User: The target is heat shock protein HspQ from Alphaproteobacteria: MNTRIAKYGIGQVVRHRLFPFRGVVFDVDPEFASNEEWWRAIPENVRPSKDQPFYHLIADGEDGGYVAYVSEQNLEADDTGQPVKNPQAEQVFVAFDHGRYMPKPRQLN

The starting design is a nanobody: QLQLVESGGGLVQPGGSLRLSCEASGFISSNYLDAWYRQAPGKQRELVAFIISRGIIDYADSVKGRFTISRDNAKNTVYLQMNSLRPEDTAIYYCAKINILRPSSRSNYWGKGTPVTVSS

This is the structural model for those sequences.
């Protein structure tokens, strides 16, 4: 388990504070754990701190959707109660109920 | 495939003005940060200005009050209006689209650059 208290959990739908998209959380890093070159390319005054949870999202997209990687500071809870418009969510989760996706049970692999 | 083409550079006297344009061609997602960078000979590339879709705009301290970034979504074009130009503004200016949502270097796009020379 990470040592940070993440605001959002797996299966939760969130929206981005700066861009008009929504996504469902399918994995959480306790701190930045991705591509350094990409992170450095973000202008400094909107570059997220590495010392916070980062979320892997199955995101809405007009072009078929995608996976996004977003810092906690840039997310808000979704208030619509609606599923995300990305068919990959149905491949990762077993159900959508009362505004939240239900994760698949752990399996022996 | 997305291509960015800068134009509007040239030679100008100190105190003069130039307007740079960055025209995008190809399919464009709405989830990009638009930026202008510049690089003077022998120096590292530096951020000049950026704009994000919800109207967040910022500038390097050295250009605040003199430069204005704007975007015309109908033309897929980002502008940099440069006023009160100084010799230290001499550089190659690059536009960029930065995908701050997908960590991959292939998610970012750069123009080839347009040179600006401010000569007294």

How does it sit on the target?

Reply: Every structure and binding outcome here comes from computation, not measurement. Numbering runs sequentially along each chain, without an antibody scheme.

In the binder's CDR3 loop, I100, L101 and P103 lie against a largely aromatic target surface that includes F19, F21, W38 and Y69, with backbone hydrogen bonds to W38 and Y69. In CDR2, F50 rests on the target loop carrying P43, N45 and V46, while I52 and I56 meet target L18. In CDR1, N31 hydrogen-bonds to target Y66.

I call the best design so far the template, and each mutant is built on it.

User: What does L33→W do to affinity for the target?

Reply: It reduces predicted affinity. L33 in CDR1 sits against target P43, and the tryptophan mutant has no reliable placement on the target. The much larger ring probably lacks room there.

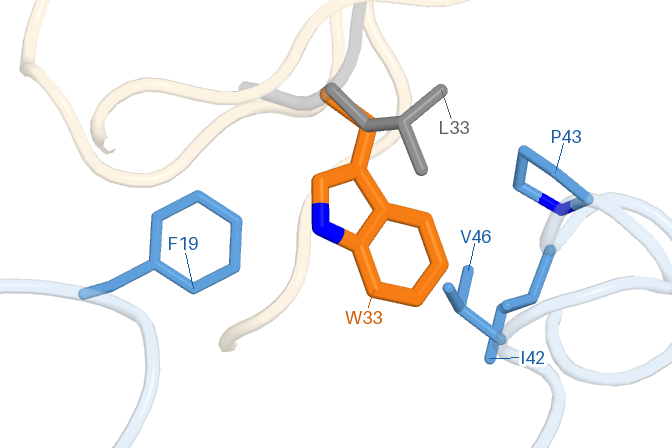
L33→W near target F19, I42, P43 and V46, with the old side chain gray, the new one orange and target residues blue. Each close-up shows one of several predicted models, with close polar atoms joined by dashes; the text counts only contacts that most of the models share.

User: Describe the binding consequence of Y32→F.

Reply: None to speak of is predicted. This CDR1 residue only grazes target F19 with either ring, so the tyrosine hydroxyl seems to add little. The template keeps Y32.

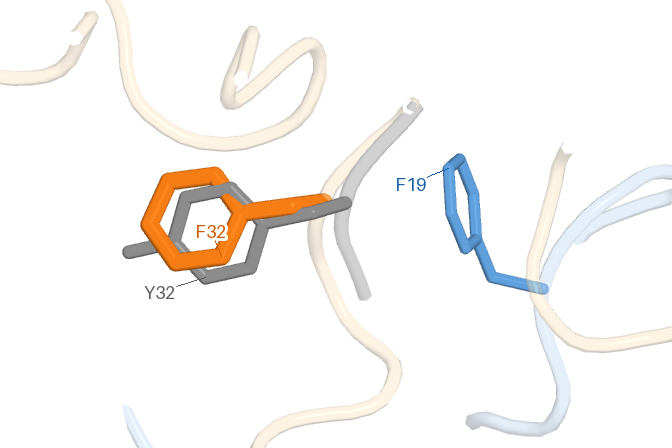
Y32→F beside target F19.

User: Would the R54→I/P103→R mutant lose grip on the target?

Reply: Yes, its grip is expected to loosen. R54 in CDR2 only skims target L18, F19 and P20, whereas P103 nestles against target S34, W38 and Y69. The mutant yields no trustworthy bound structure. Losing the proline is a plausible cause, but the two mutations cannot be separated here.

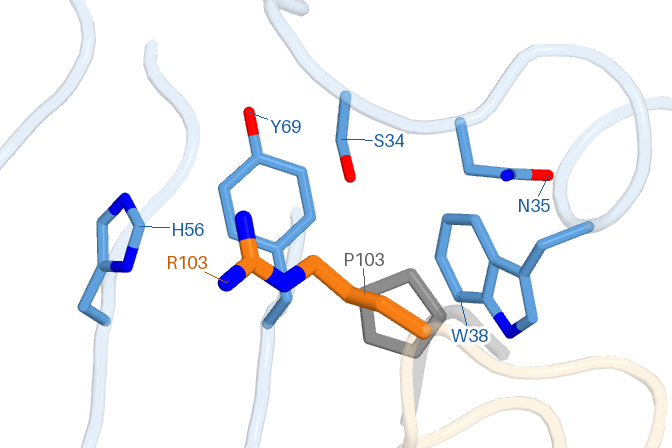
P103→R among target S34, N35, W38, H56 and Y69.

User: What does N99→I do to affinity?

Reply: It lowers computed affinity. N99 in CDR3 makes a backbone hydrogen bond to target W38, and with isoleucine the binding arrangement becomes uncertain. Isoleucine has the same backbone groups, so its branched side chain may act indirectly, by disturbing the loop's shape.

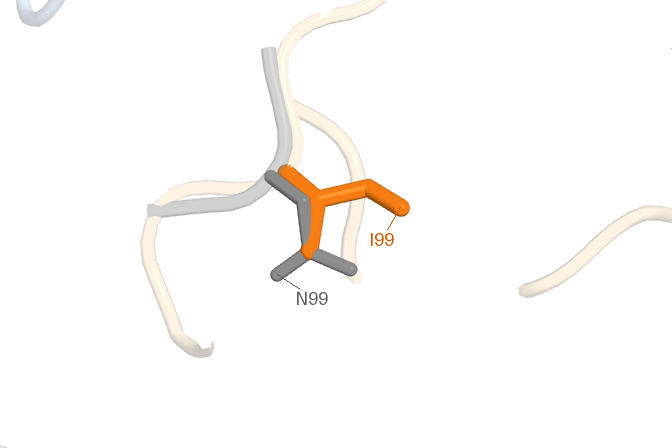
N99→I, with no target residue close enough to be drawn.

User: What follows from I98→L?

Reply: Improvement, as predicted binding goes, and this mutant becomes the template. I98 in CDR3 brushes target A41, while leucine brushes both A41 and P43. Moving the branch away from the backbone may ease the fit, though such light contacts explain little.

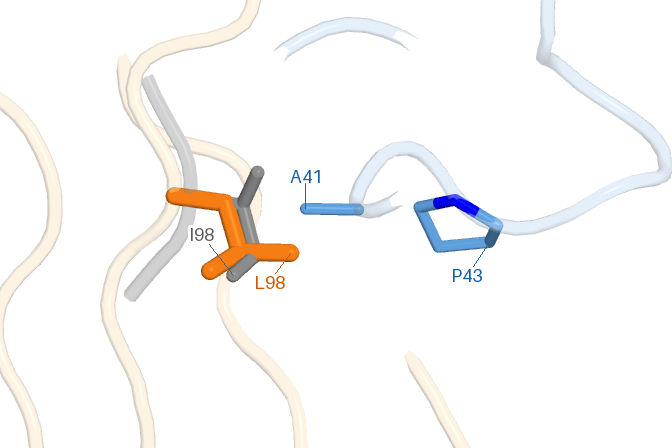
I98→L beside target A41 and P43.

User: Would F50→G cost the binder its grip?

Reply: Its modelled grip loosens. The F50 ring covers target P43, N45 and V46, and glycine keeps no lasting contact. Aromatic rings pack well against proline and valine, so the likely cost is lost nonpolar packing.

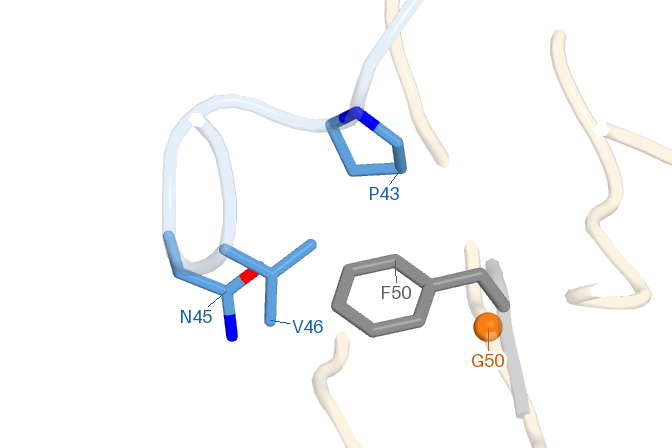
F50→G facing target P43, N45 and V46.

User: How does S53→A affect affinity?

Reply: It leaves predicted affinity about the same. S53 in CDR2 lightly touches target L18, F19 and P20, and alanine grazes only P20. The hydroxyl appears dispensable, but the template stays as it is.

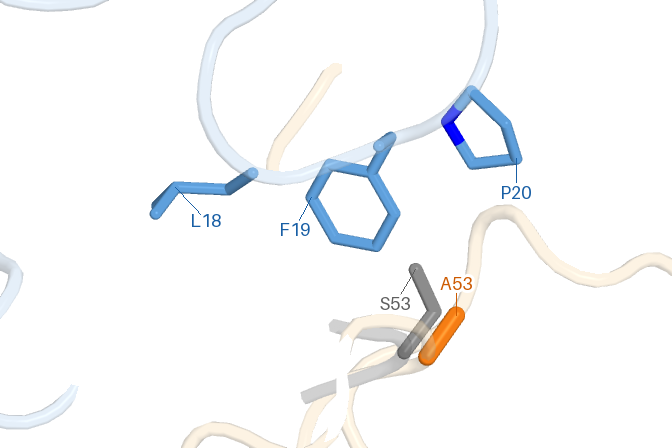
S53→A near target L18, F19 and P20.

User: What is the verdict on L101→G?

Reply: Decline, in the prediction. The backbone hydrogen bond with target Y69 survives, but leucine's packing against target H16, F19 and F21 disappears. Backbone pairing apparently needs the support of a side chain filling this aromatic patch.

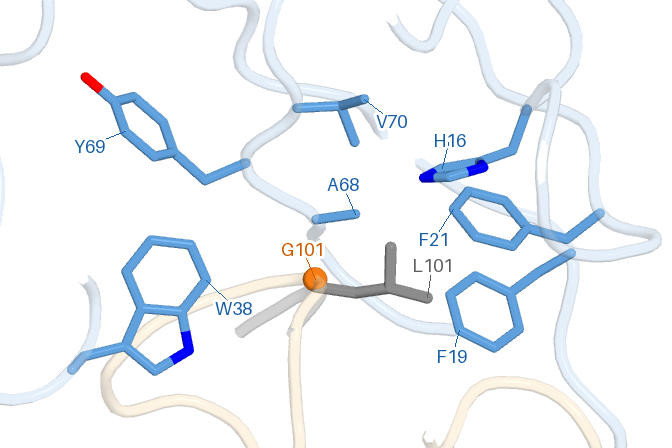
L101→G with target residues including H16, F19, F21 and Y69.

User: If F50→A were made, would the grip weaken?

Reply: Yes, it is predicted to weaken. Alanine still reaches target P43, but not N45 or V46. Binder I52 also comes away from target L18 and F19, and binder S30 loses a backbone hydrogen bond to target E62. A new hydrogen bond from binder Y37 to the backbone of target A41 apparently fails to compensate.

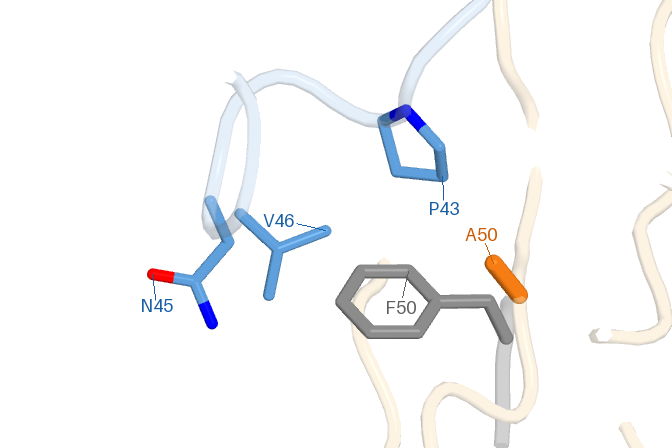
F50→A facing target P43, N45 and V46.

User: What does S53→G/S105→T do to affinity?

Reply: It raises predicted affinity, and both mutations enter the template. S105 in CDR3 has no stable target contact, whereas threonine settles against E37 and W38 on a target helix. G53 still skims target L18 and F19 but no longer P20, and binder R54 stops packing against L18. Threonine's extra methyl group may supply useful packing, but neither mutation is tested alone.

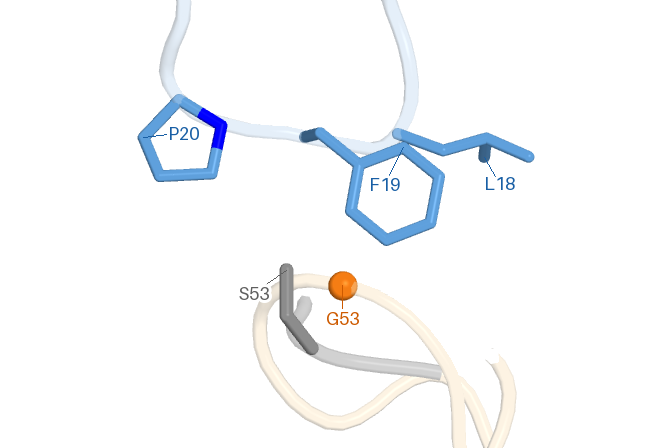
S53→G near target L18, F19 and P20.

User: Sum up the binding consequence of F50→I.

Reply: Essentially none is computed, so F50 stays. Isoleucine holds target V46 but gives up P43 and N45. Binder L98 gains packing on target P43 as binder L47 loses it, and binder N31 comes off target F19. A sizeable hydrophobic side chain seems sufficient here, even without a ring.

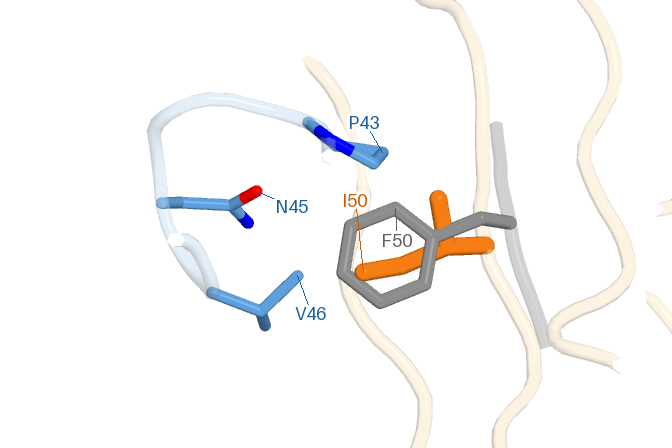
F50→I facing target P43, N45 and V46.

User: Would I52→L loosen the grip?

Reply: No, the expected grip stays about the same. In the current template I52 lies against target F19, and leucine also reaches L18 and V46. The wider contact brings no clear predicted benefit, so I52 remains.

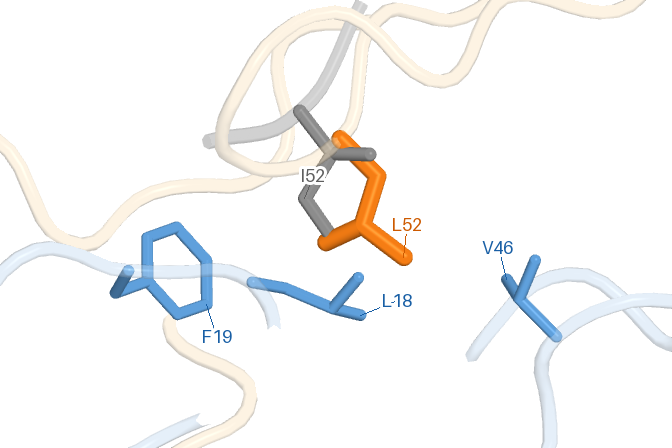
I52→L among target L18, F19 and V46.

User: What happens to affinity with N108→L?

Reply: Predicted affinity hardly moves, and N108 stays. Either residue at this CDR3 position just grazes target A41. Binder I28 gains packing on target D63, and binder L98 on target A41 and I42. Meanwhile binder I100 leaves target I42, binder T105 leaves target E37, and binder R102 loses its backbone hydrogen bond to target W38. These shifts may cancel out.

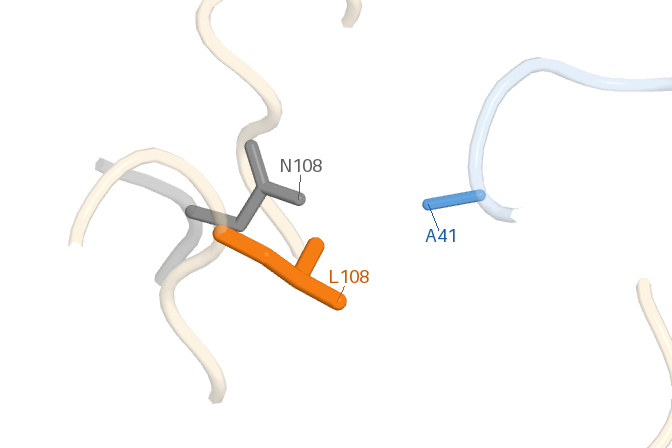
N108→L beside target A41.

User: Briefly, what is the consequence of P103→L?

Reply: A large predicted decline. Leucine meets target S34, W38 and Y69 as proline does, but binder T105 loses its hold on target E37 and W38. Proline's ring restricts the backbone, so it may set a CDR3 shape that leucine cannot maintain.

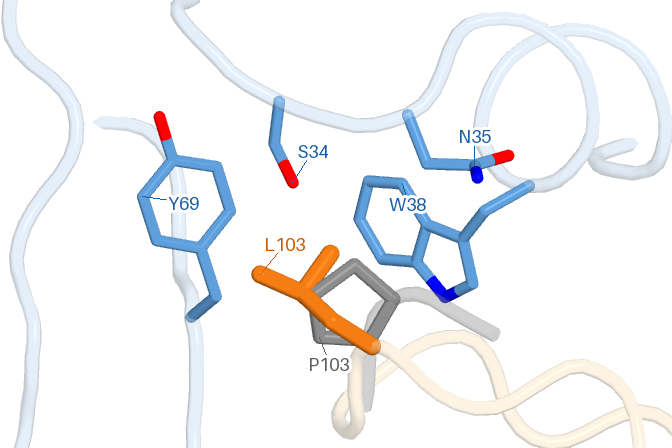
P103→L among target S34, N35, W38 and Y69.

User: Would the L101→R mutant lose grip?

Reply: Yes, its modelled grip loosens sharply. Arginine keeps the contacts with target H16, F19 and F21 and the backbone bond with Y69. It loses leucine's packing on target Y66, however, and binder N31 loses its hydrogen bond to that tyrosine. Burying a charge in this largely nonpolar patch is probably costly.

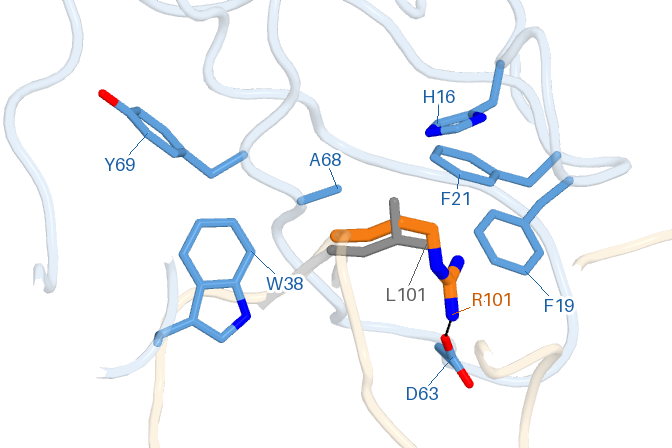
L101→R with target residues including H16, F19, F21 and Y69.

User: What does I100→L do to affinity?

Reply: It raises computed affinity, and L100 joins the template. Both isomers lie against target F19 and I42, so the contacts do not explain the gain. Leucine's shape may simply fit between them more comfortably.

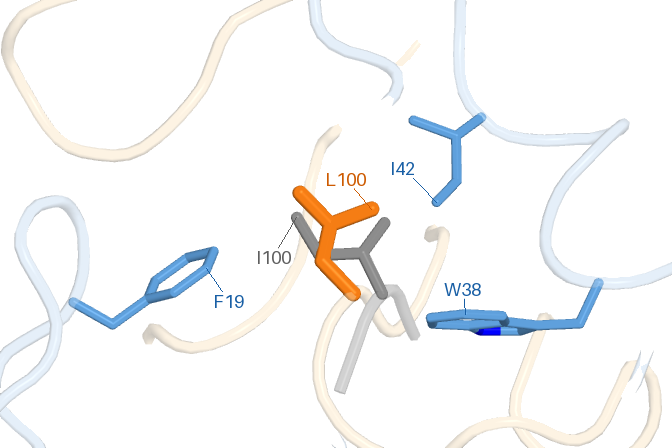
I100→L among target F19, W38 and I42.

User: Give me a word for the effect of S107→Y.

Reply: Improvement is the prediction, and the template takes Y107. Neither serine nor tyrosine makes a persistent target contact from this CDR3 position, so the reason is unclear. An effect on the loop's conformation is possible.

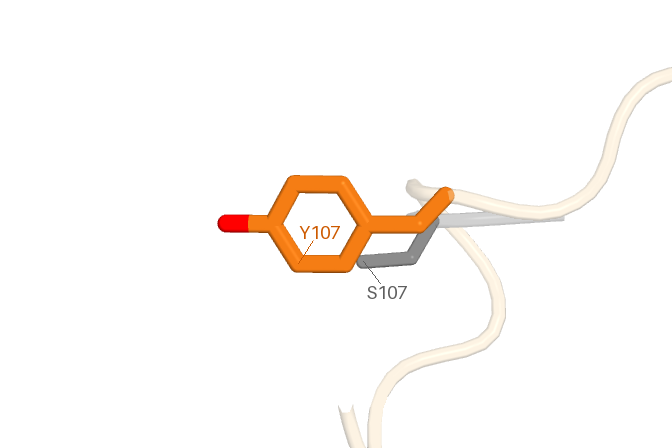
S107→Y, with no target residue near enough to be drawn.

User: If L101→W were made, would the grip slip?

Reply: Yes, it is predicted to slip badly. Tryptophan retains target F19, F21 and Y66 and the backbone bond with Y69. It trades target H16 for A68 and even adds a hydrogen bond to Y66. Those contacts do not account for so large a drop, but the bulky ring may strain the fit.

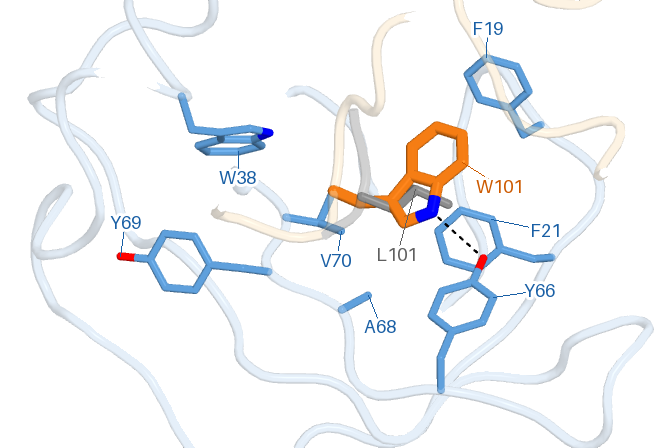
L101→W with target residues including F19, F21, Y66, A68 and Y69.

User: How does L100→P/T105→G change affinity?

Reply: It reduces expected affinity. P100 keeps target F19 but loses I42, and G105 gives up threonine's packing on target E37 and W38. Both mutations remove nonpolar contact and alter backbone flexibility, so either could be responsible.

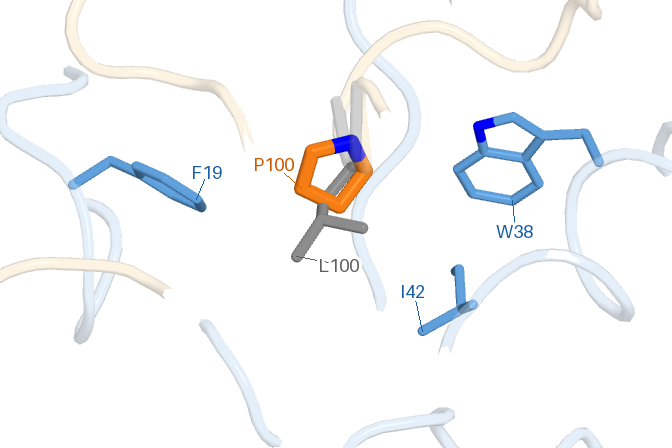
L100→P among target F19, W38 and I42.

User: Which design comes out best overall?

Reply: The template carrying S53→G/I98→L/I100→L/S105→T/S107→Y, which has a confidently modelled interface and is predicted to bind far better than the start.

Its sequence is: QLQLVESGGGLVQPGGSLRLSCEASGFISSNYLDAWYRQAPGKQRELVAFIIGRGIIDYADSVKGRFTISRDNAKNTVYLQMNSLRPEDTAIYYCAKLNLLRPSTRYNYWGKGTPVTVSS

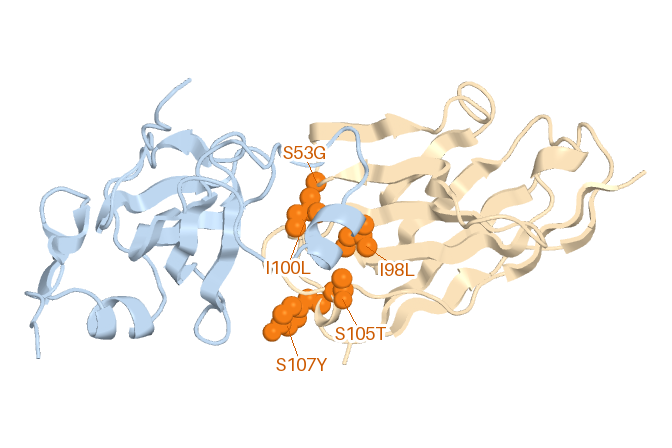
The whole final complex, with the target pale blue, the binder pale orange and side chains that differ from the start as orange spheres.

User: What does this target want from a binder?

Reply: The predictions favor a CDR3 that lays medium-sized nonpolar side chains on the target's aromatic surface while making backbone hydrogen bonds to target W38 and Y69. On the binder, that means leucine at 101, proline at 103, and leucine over isoleucine at 98 and 100. They also favor G53 and T105 as a pair, and Y107 for reasons the contacts leave open.

The target loop around P43 is best served by a substantial hydrophobic residue at binder position 50, either phenylalanine or isoleucine, and by leucine over tryptophan at 33. Binder position 52 accepts isoleucine or leucine. The best design also keeps hydrogen bonds from binder N31 and D58 to target Y66 and N45, respectively.

The predictions disfavor glycine or alanine at binder position 50, isoleucine at 99, glycine at 101, and P100 together with G105. The heaviest penalties fall on arginine or tryptophan at 101 and leucine at 103. All of those still touch the target, which suggests that shape and chemistry matter more here than contact alone.